An asparagine on a helix, flanked by a serine and a cysteine, marked the site examined here on a MerR HTH family regulatory protein from Bacteroidota. The sequence used may represent just one domain of that protein. The binder was a nanobody (VHH), numbered sequentially along its chain and not by an antibody scheme.

Target sequence: METNKMILVEQFCSNCDINFSFIEALNENGVIEIVVVEDKKYILNEQLKTLERAIQFHYELNINIEGIDVIHNLLHQIDDLQEELRAANNKLKAFNIDE

Starting nanobody: EVQLVESGGGLVQAGGSLRLSCAASGSILGTFLTRWYRQAPGKQRELVASIFSFGWIKYVDSVKGRFTISRDNAENTLYLQMNSLKPEDTAVYYCWDFVVEDDSNNYWGQGTQVTVSS

Computed backbone of the complex, before any changes:
Amino acid sequence: METNKMILVEQFCSNCDINFSFIEALNENGVIEIVVVEDKKYILNEQLKTLERAIQFHYELNINIEGIDVIHNLLHQIDDLQEELRAANNKLKAFNIDE
Amino acid sequence: EVQLVESGGGLVQAGGSLRLSCAASGSILGTFLTRWYRQAPGKQRELVASIFSFGWIKYVDSVKGRFTISRDNAENTLYLQMNSLKPEDTAVYYCWDFVVEDDSNNYWGQGTQVTVSS
């Protein structure tokens, strides 16, 4: 059982009716990572949920690539802020003693 | 091993209805994209309907408003409800699933015959 399976981008796009240029645009904006092995482009299986969401945004909700990039960056910012909040709360708990 | 088995085909008069089923084993059906295709005698296989895991559905124009694709995750089954059938819908209908976690990324069923008489 392999944990790092990959899907060939060309086959994925052909089978799923997804524009190859859309996948490239997601990669160029850092939304997904494309892995190149022997001049062939692949997507790691672990990235398919992120790709699925981007496909939904674009094809179902008519959000363009620029909007998807903004959403991606905002979600990243929220994650960073939540981590900072968690870290700050942990420091407060460490210093919170009987007054 | 992934296997897809279609059922529910048969002979029906024009204007009638059929419900096709596709039962999957060896994997969970529709985790990314799943579809119905059909192939009439002497023609190339064509897309009929598709559904993404997040619920986006597409139909070929000739079946819009008459056919409904759906999925039952609990029974690991894909359905095609076909209403207002026409003789031109006569074909072998195939289930197709994109399997993310397998070396082969896509799987086909063996097909079920649908025949619509005038």

All structures and binding effects were computed, and only experiments could confirm them. Each candidate was built from and compared with the parent, the best design up to that point. The starting nanobody could not be placed reliably on the target, so its residues had no assignable contacts.

The first candidate carried Trp56→Arg/Lys58→His in CDR2, exchanging an aromatic ring for a positive charge and a flexible amine for a compact ring. Predicted affinity decreased. The binding mode remained uncertain, leaving no contacts to explain the decline.

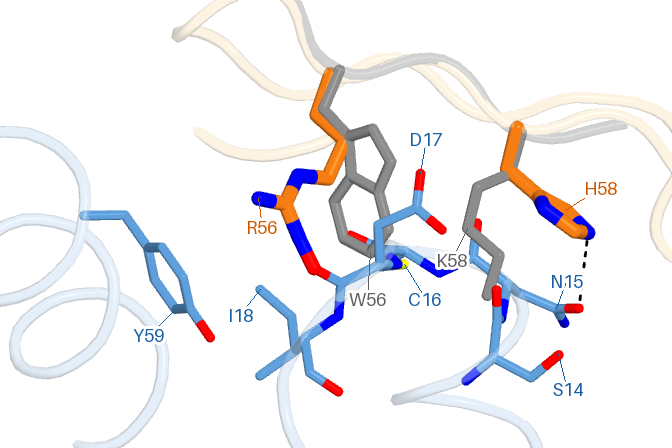
Trp56→Arg/Lys58→His near target Asn15, Asp17 and Tyr59, with the earlier binder superposed, old side chains in gray, new ones in orange and target residues in blue. Dashes in these pictures mark polar contacts in a single prediction; the text counts only contacts that most of the models share.

Trp56→Arg was next combined with two CDR3 substitutions, Phe98→Tyr/Ser104→Val, which added a hydroxyl to one side chain and removed it from another. This candidate underperformed the parent in silico. None of the three residues could be assigned a partner on the target.

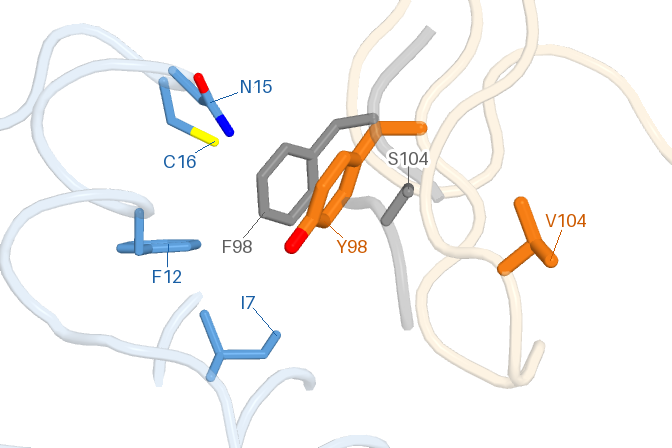
Phe98→Tyr/Ser104→Val with target Ile7, Phe12, Asn15 and Cys16.

Trp56→Arg was then made alone, replacing the broad indole ring in CDR2 with a long, charged side chain. It was computed to be unfavorable. Arginine was therefore a liability in the starting sequence, although the unresolved interface did not show why.

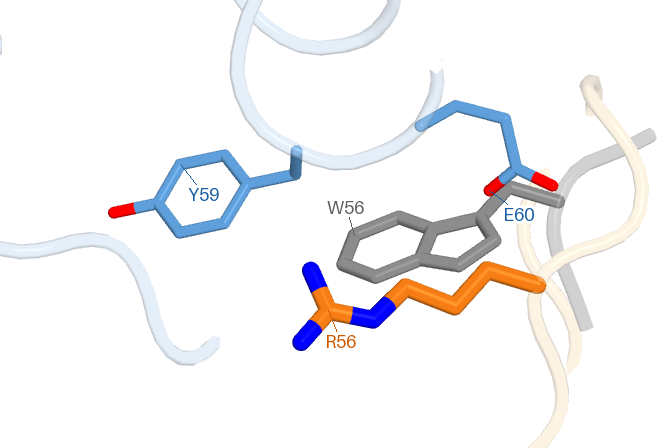
Trp56→Arg with target Tyr59 and Glu60.

Phe32→Asp/Phe52→Met/Phe98→Asn removed an aromatic ring from each of the three CDRs. The candidate underperformed in silico and had no dependable placement. Losing so much nonpolar surface may have contributed, but the substitutions could not be judged separately.

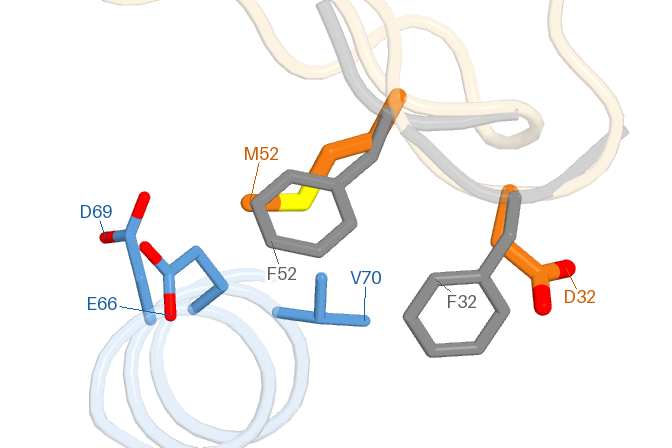
Phe32→Asp/Phe52→Met with target Glu66, Asp69 and Val70, the earlier binder superposed.

Phe54→Ala/Trp56→Tyr/Val100→Leu reduced two aromatic side chains in CDR2 and lengthened an aliphatic one in CDR3. The combination lowered predicted affinity. With the orientation still unsettled, no particular interaction could be held responsible.

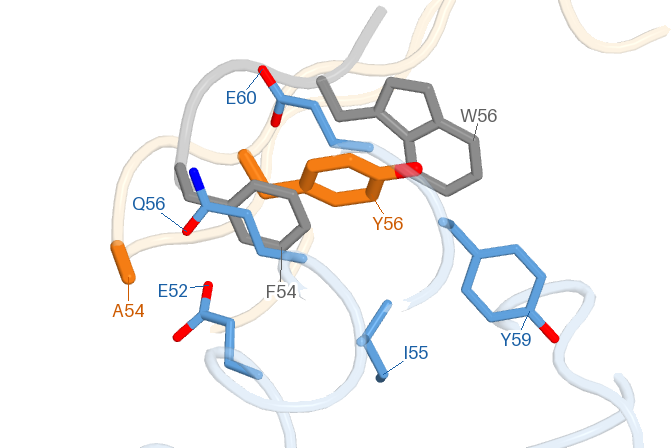
Phe54→Ala/Trp56→Tyr with target Glu52, Ile55, Gln56, Tyr59 and Glu60.

Leu33→Ile/Phe54→Tyr/Phe98→Leu altered branching in CDR1, added a hydroxyl in CDR2 and replaced a ring in CDR3. These fairly conservative changes were together computed to be unfavorable, and no interpretable interface emerged.

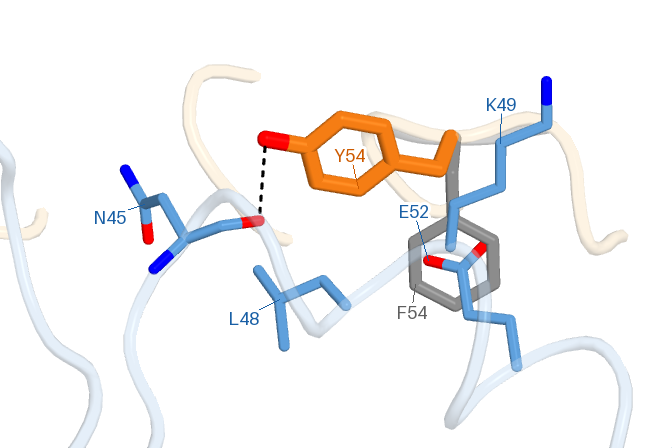
Phe54→Tyr with target Asn45, Leu48, Lys49 and Glu52, the earlier binder superposed.

Arg35→Asp reversed the charge at the end of CDR1. Predicted affinity fell, and the nanobody still lacked a well-defined position. Trading a positive charge for a negative one was evidently of no help there.

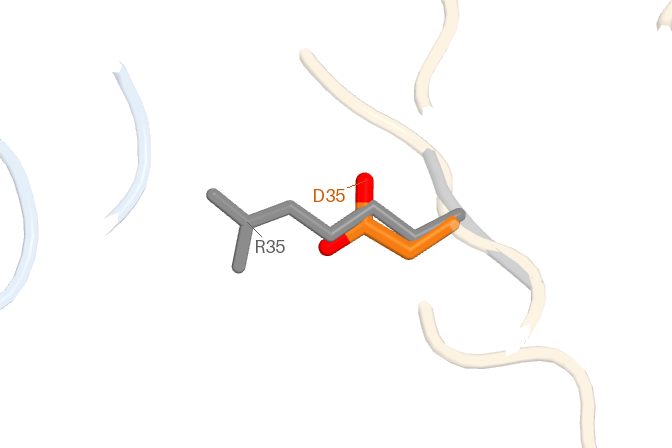
Arg35→Asp with the earlier binder superposed and no target residue near enough to be drawn.

Trp96→Leu placed a smaller aliphatic side chain at the base of CDR3. This candidate underperformed in silico. The model was too uncertain to say whether the tryptophan served the interface or the nanobody's own structure.

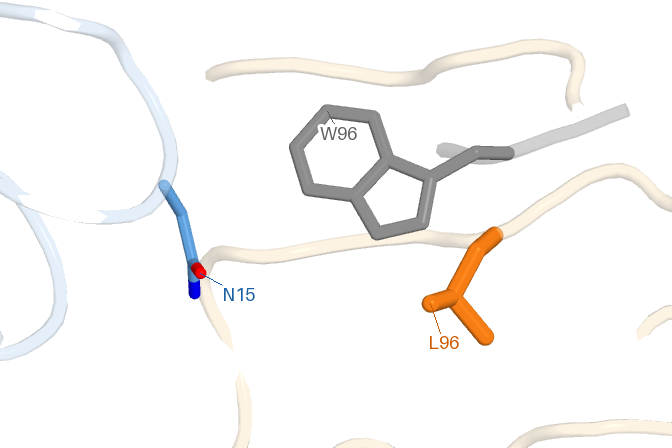
Trp96→Leu with target Asn15.

Leu33→Ser converted a hydrophobic CDR1 residue into a small polar one. The substitution was computed to be unfavorable. A loss of nonpolar surface was a plausible cause, though no reliable contacts were available to support it.

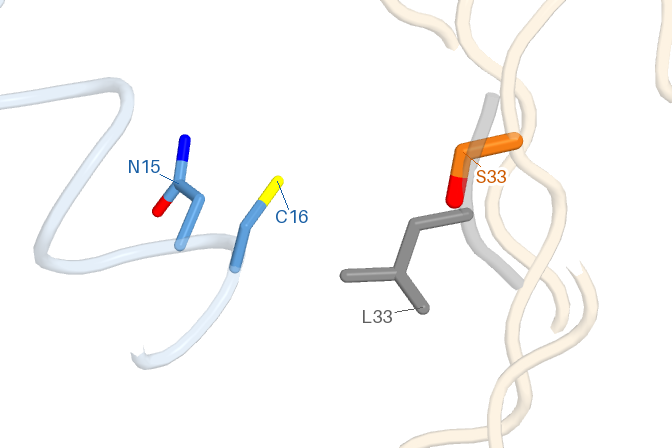
Leu33→Ser with target Asn15 and Cys16.

Phe98→Met/Asn106→Asp introduced a flexible thioether and a negative charge into CDR3. Predicted affinity decreased, again without a trustworthy binding mode to account for it. The starting nanobody remained the parent.

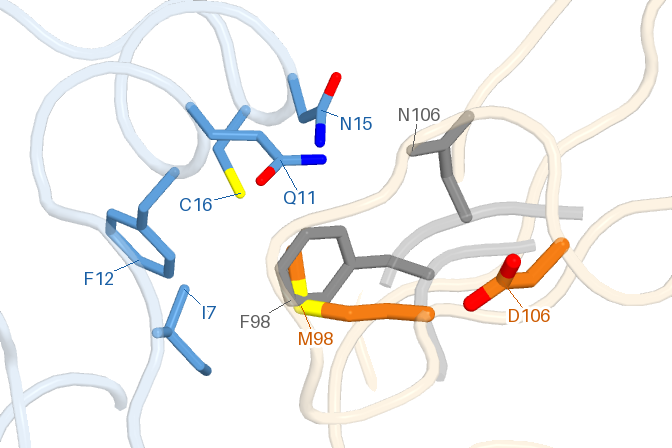
Phe98→Met/Asn106→Asp with target Ile7, Gln11, Phe12, Asn15 and Cys16.

Arg35→Ile/Lys58→His/Ser104→Val changed one residue in each CDR, replacing two long cationic side chains and a small polar one, none with a known partner. The candidate outperformed the parent in silico, and all three substitutions were carried forward.

The nanobody now adopted a defined position. Its Ile35 rested against target Asn15, His58 grazed target Asp17, and Val104 made no persistent contact. A compact, uncharged residue may have fitted against Asn15 more readily than arginine or aspartate. However, His58 and Val104 had previously appeared only alongside Arg56, and Ile35 was never made alone, so the gain belonged to the set.

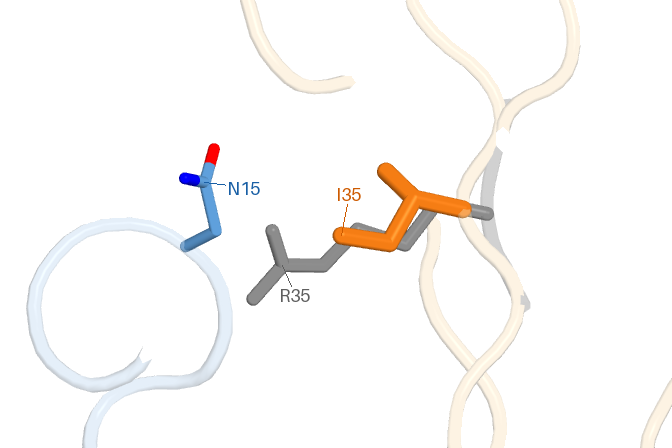
Arg35→Ile with target Asn15, the earlier binder superposed.

Ile35→His/Phe54→Ser/Glu101→Gln was applied to this new parent. Binder Ile35 had met target Asn15, Phe54 had lain across Glu52, Gln56 and Glu60 on a target helix, and Glu101 in CDR3 had only brushed target Lys5. Predicted affinity decreased sharply, and the defined binding mode was lost. Serine could not have covered the helix as a phenyl ring did, and histidine may have fitted poorly against Asn15, but their effects were not separated from each other or from that of Gln101.

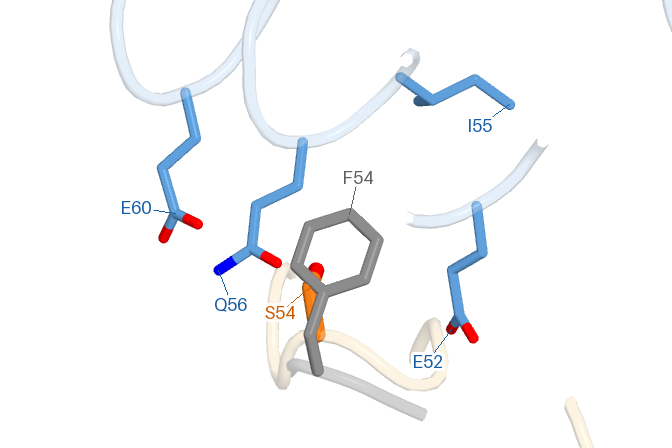
Phe54→Ser with target Glu52, Ile55, Gln56 and Glu60, the variant superposed on the parent's pose.

Trp56→Thr shortened the CDR2 residue that had nestled against target Ile18, Ile55 and Tyr59. This single substitution was computed to be strongly unfavorable, and the nanobody could no longer be placed with confidence. Threonine was probably too short to reach across this largely hydrophobic patch.

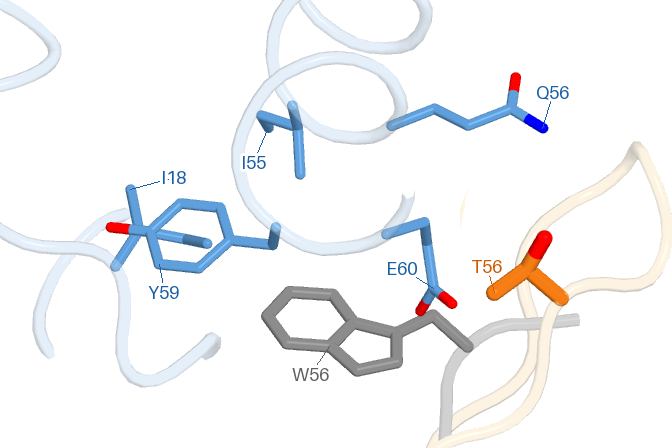
Trp56→Thr with target Ile18, Ile55, Gln56, Tyr59 and Glu60.

Phe32→Ser/Phe52→Tyr altered two rings that shared target Phe12 as a partner. In CDR1, Phe32 had also touched target Leu48 and Glu52, while Phe52 in CDR2 had also touched target Cys16 and Ile55. The candidate underperformed by a wide margin in silico and had no settled orientation. Serine removed most of one nonpolar side chain, and tyrosine may have pushed a hydroxyl into a snug hydrophobic space. Either could have disrupted the cluster.

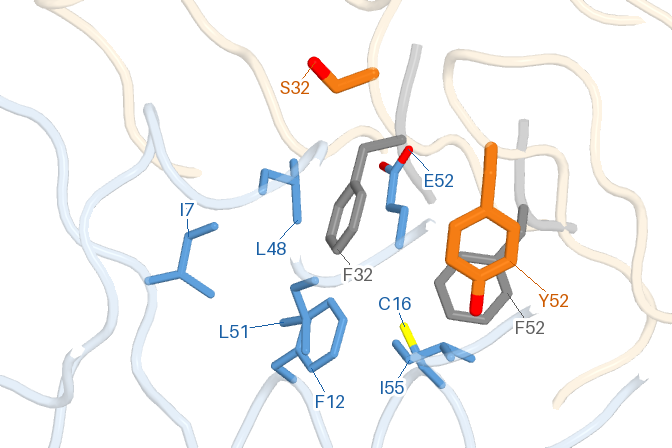
Phe32→Ser/Phe52→Tyr with target Phe12, Cys16, Leu48, Glu52 and Ile55.

Trp56→Arg was made again, this time in the parent whose tryptophan lay against target Ile18, Ile55 and Tyr59. Predicted affinity increased, and the candidate became the parent. Arg56 kept contact with Ile18 and Tyr59, gave up Ile55, and formed a hydrogen bond to the backbone of target Asp17. Unlike threonine, arginine apparently had the length to cover part of the patch while bringing a hydrogen-bond donor to the target loop.

The pose also shifted. Binder Val100 gained contact with target Leu48 and Lys49, whereas binder Tyr37 left target Asn15, Phe98 left target Phe12, and the Ser53 backbone lost its hydrogen bond to target Glu52. Because the same substitution had been unfavorable in the starting sequence, its benefit presumably depended on the binding mode that arrived with Ile35, His58 and Val104.

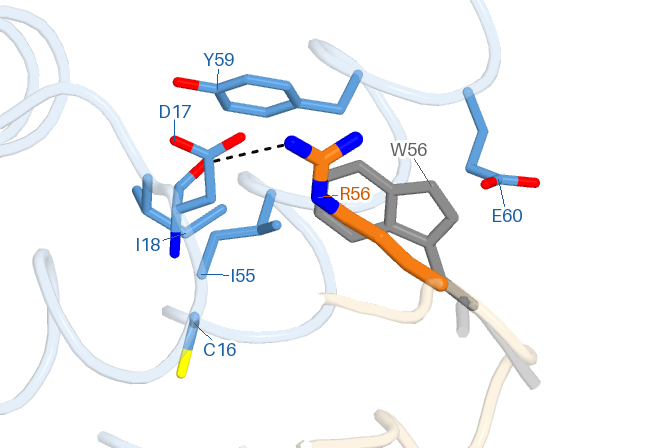
Trp56→Arg with target Asp17, Ile18, Ile55 and Tyr59.

Phe98→Tyr/Val100→Leu modified CDR3, where Phe98 had touched target Ile7 and Val100 had touched target Leu48 and Lys49. The pair was computed to be strongly favorable and was retained. Tyr98 lay against both Ile7 and Phe12 of the target and formed a hydrogen bond to Asn15. Leu100 had no lasting contact, and the hydrogen bond from the binder's Ser53 backbone to target Glu52 returned.

The contacts suggested a role for tyrosine, whose ring could cover nonpolar residues while its hydroxyl engaged an amide, but no candidate isolated it. Each substitution had also appeared in an unfavorable combination on the starting sequence, again suggesting that context mattered.

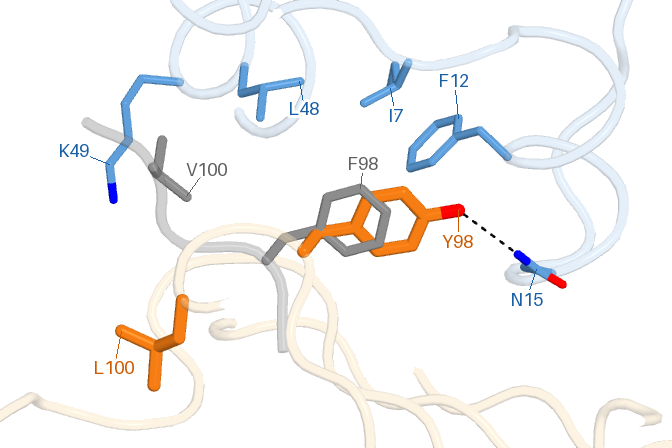
Phe98→Tyr/Val100→Leu with target Ile7, Phe12, Asn15, Leu48 and Lys49.

Phe32→Pro/Phe52→Tyr returned to the paired aromatic residues. Phe32 had contacted target Phe12, Leu48 and Glu52, and Phe52 had contacted target Phe12, Cys16, Glu52 and Ile55. Predicted affinity dropped steeply, and the placement became unreliable. Proline removed an aromatic ring and may have distorted CDR1. Since Tyr52 was only ever introduced together with the loss of Phe32, the cost of its hydroxyl remained unknown.

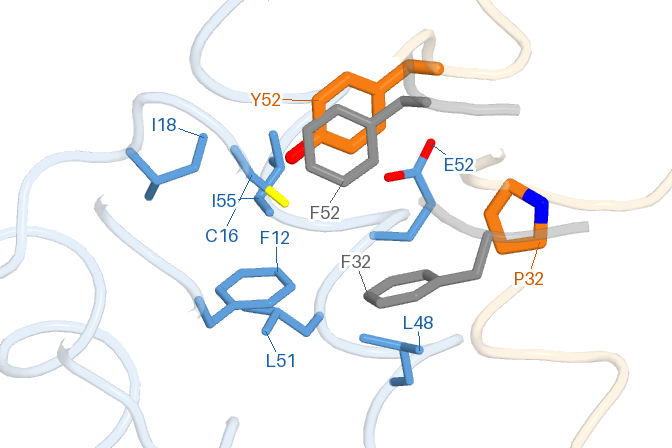
Phe32→Pro/Phe52→Tyr with target Phe12, Cys16, Leu48, Glu52 and Ile55.

The best design overall carried Arg35→Ile/Trp56→Arg/Lys58→His/Phe98→Tyr/Val100→Leu/Ser104→Val. It far outperformed the starting nanobody in silico, and its interface was predicted with confidence.

Final nanobody: EVQLVESGGGLVQAGGSLRLSCAASGSILGTFLTIWYRQAPGKQRELVASIFSFGRIHYVDSVKGRFTISRDNAENTLYLQMNSLKPEDTAVYYCWDYVLEDDVNNYWGQGTQVTVSS

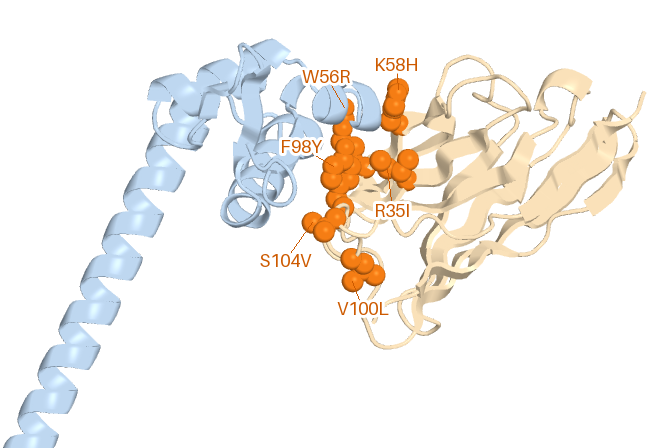
The whole final complex, with the target in pale blue, the binder in pale orange and side chains that differ from the start as orange spheres.

Taken together, the predictions favored a hydrophobic center bordered by hydrogen bonds. Target Phe12 was surrounded by binder Phe32, Leu33, Phe52 and Tyr98, a cluster that extended to target Ile7, Cys16, Leu48 and Ile55. This region appeared to call for aromatic or sizable nonpolar side chains. Target Asn15 was the polar focus, forming hydrogen bonds with binder Tyr98 and framework Tyr37 and, through its backbone, with Ser50. Binder Ile35 and framework Leu47 enclosed it, suggesting a preference for uncharged neighbors and well-placed hydroxyls.

Along the target helix bearing Glu52, Gln56 and Glu60, the models favored keeping the ring of binder Phe54, with Ser53 hydrogen bonded to Glu52 and the Thr31 backbone to target Lys49. Position 56 needed a long side chain, with arginine preferred once the binding mode was established. It reached target Tyr59 and the Asp17 backbone, while binder His58 lay against target Cys16 and Asp17. Binder positions 100 and 104 had no steady role at the final interface.

The predictions argued against a short residue at binder position 56, against serine at 33, aspartate at 35 or leucine at 96 in the starting sequence, and, less specifically, against combinations that removed Phe32, Phe52 or Phe54. They favored preserving the aromatic cluster around target Phe12 while supplying hydrogen-bond partners to Asn15, Asp17 and Glu52.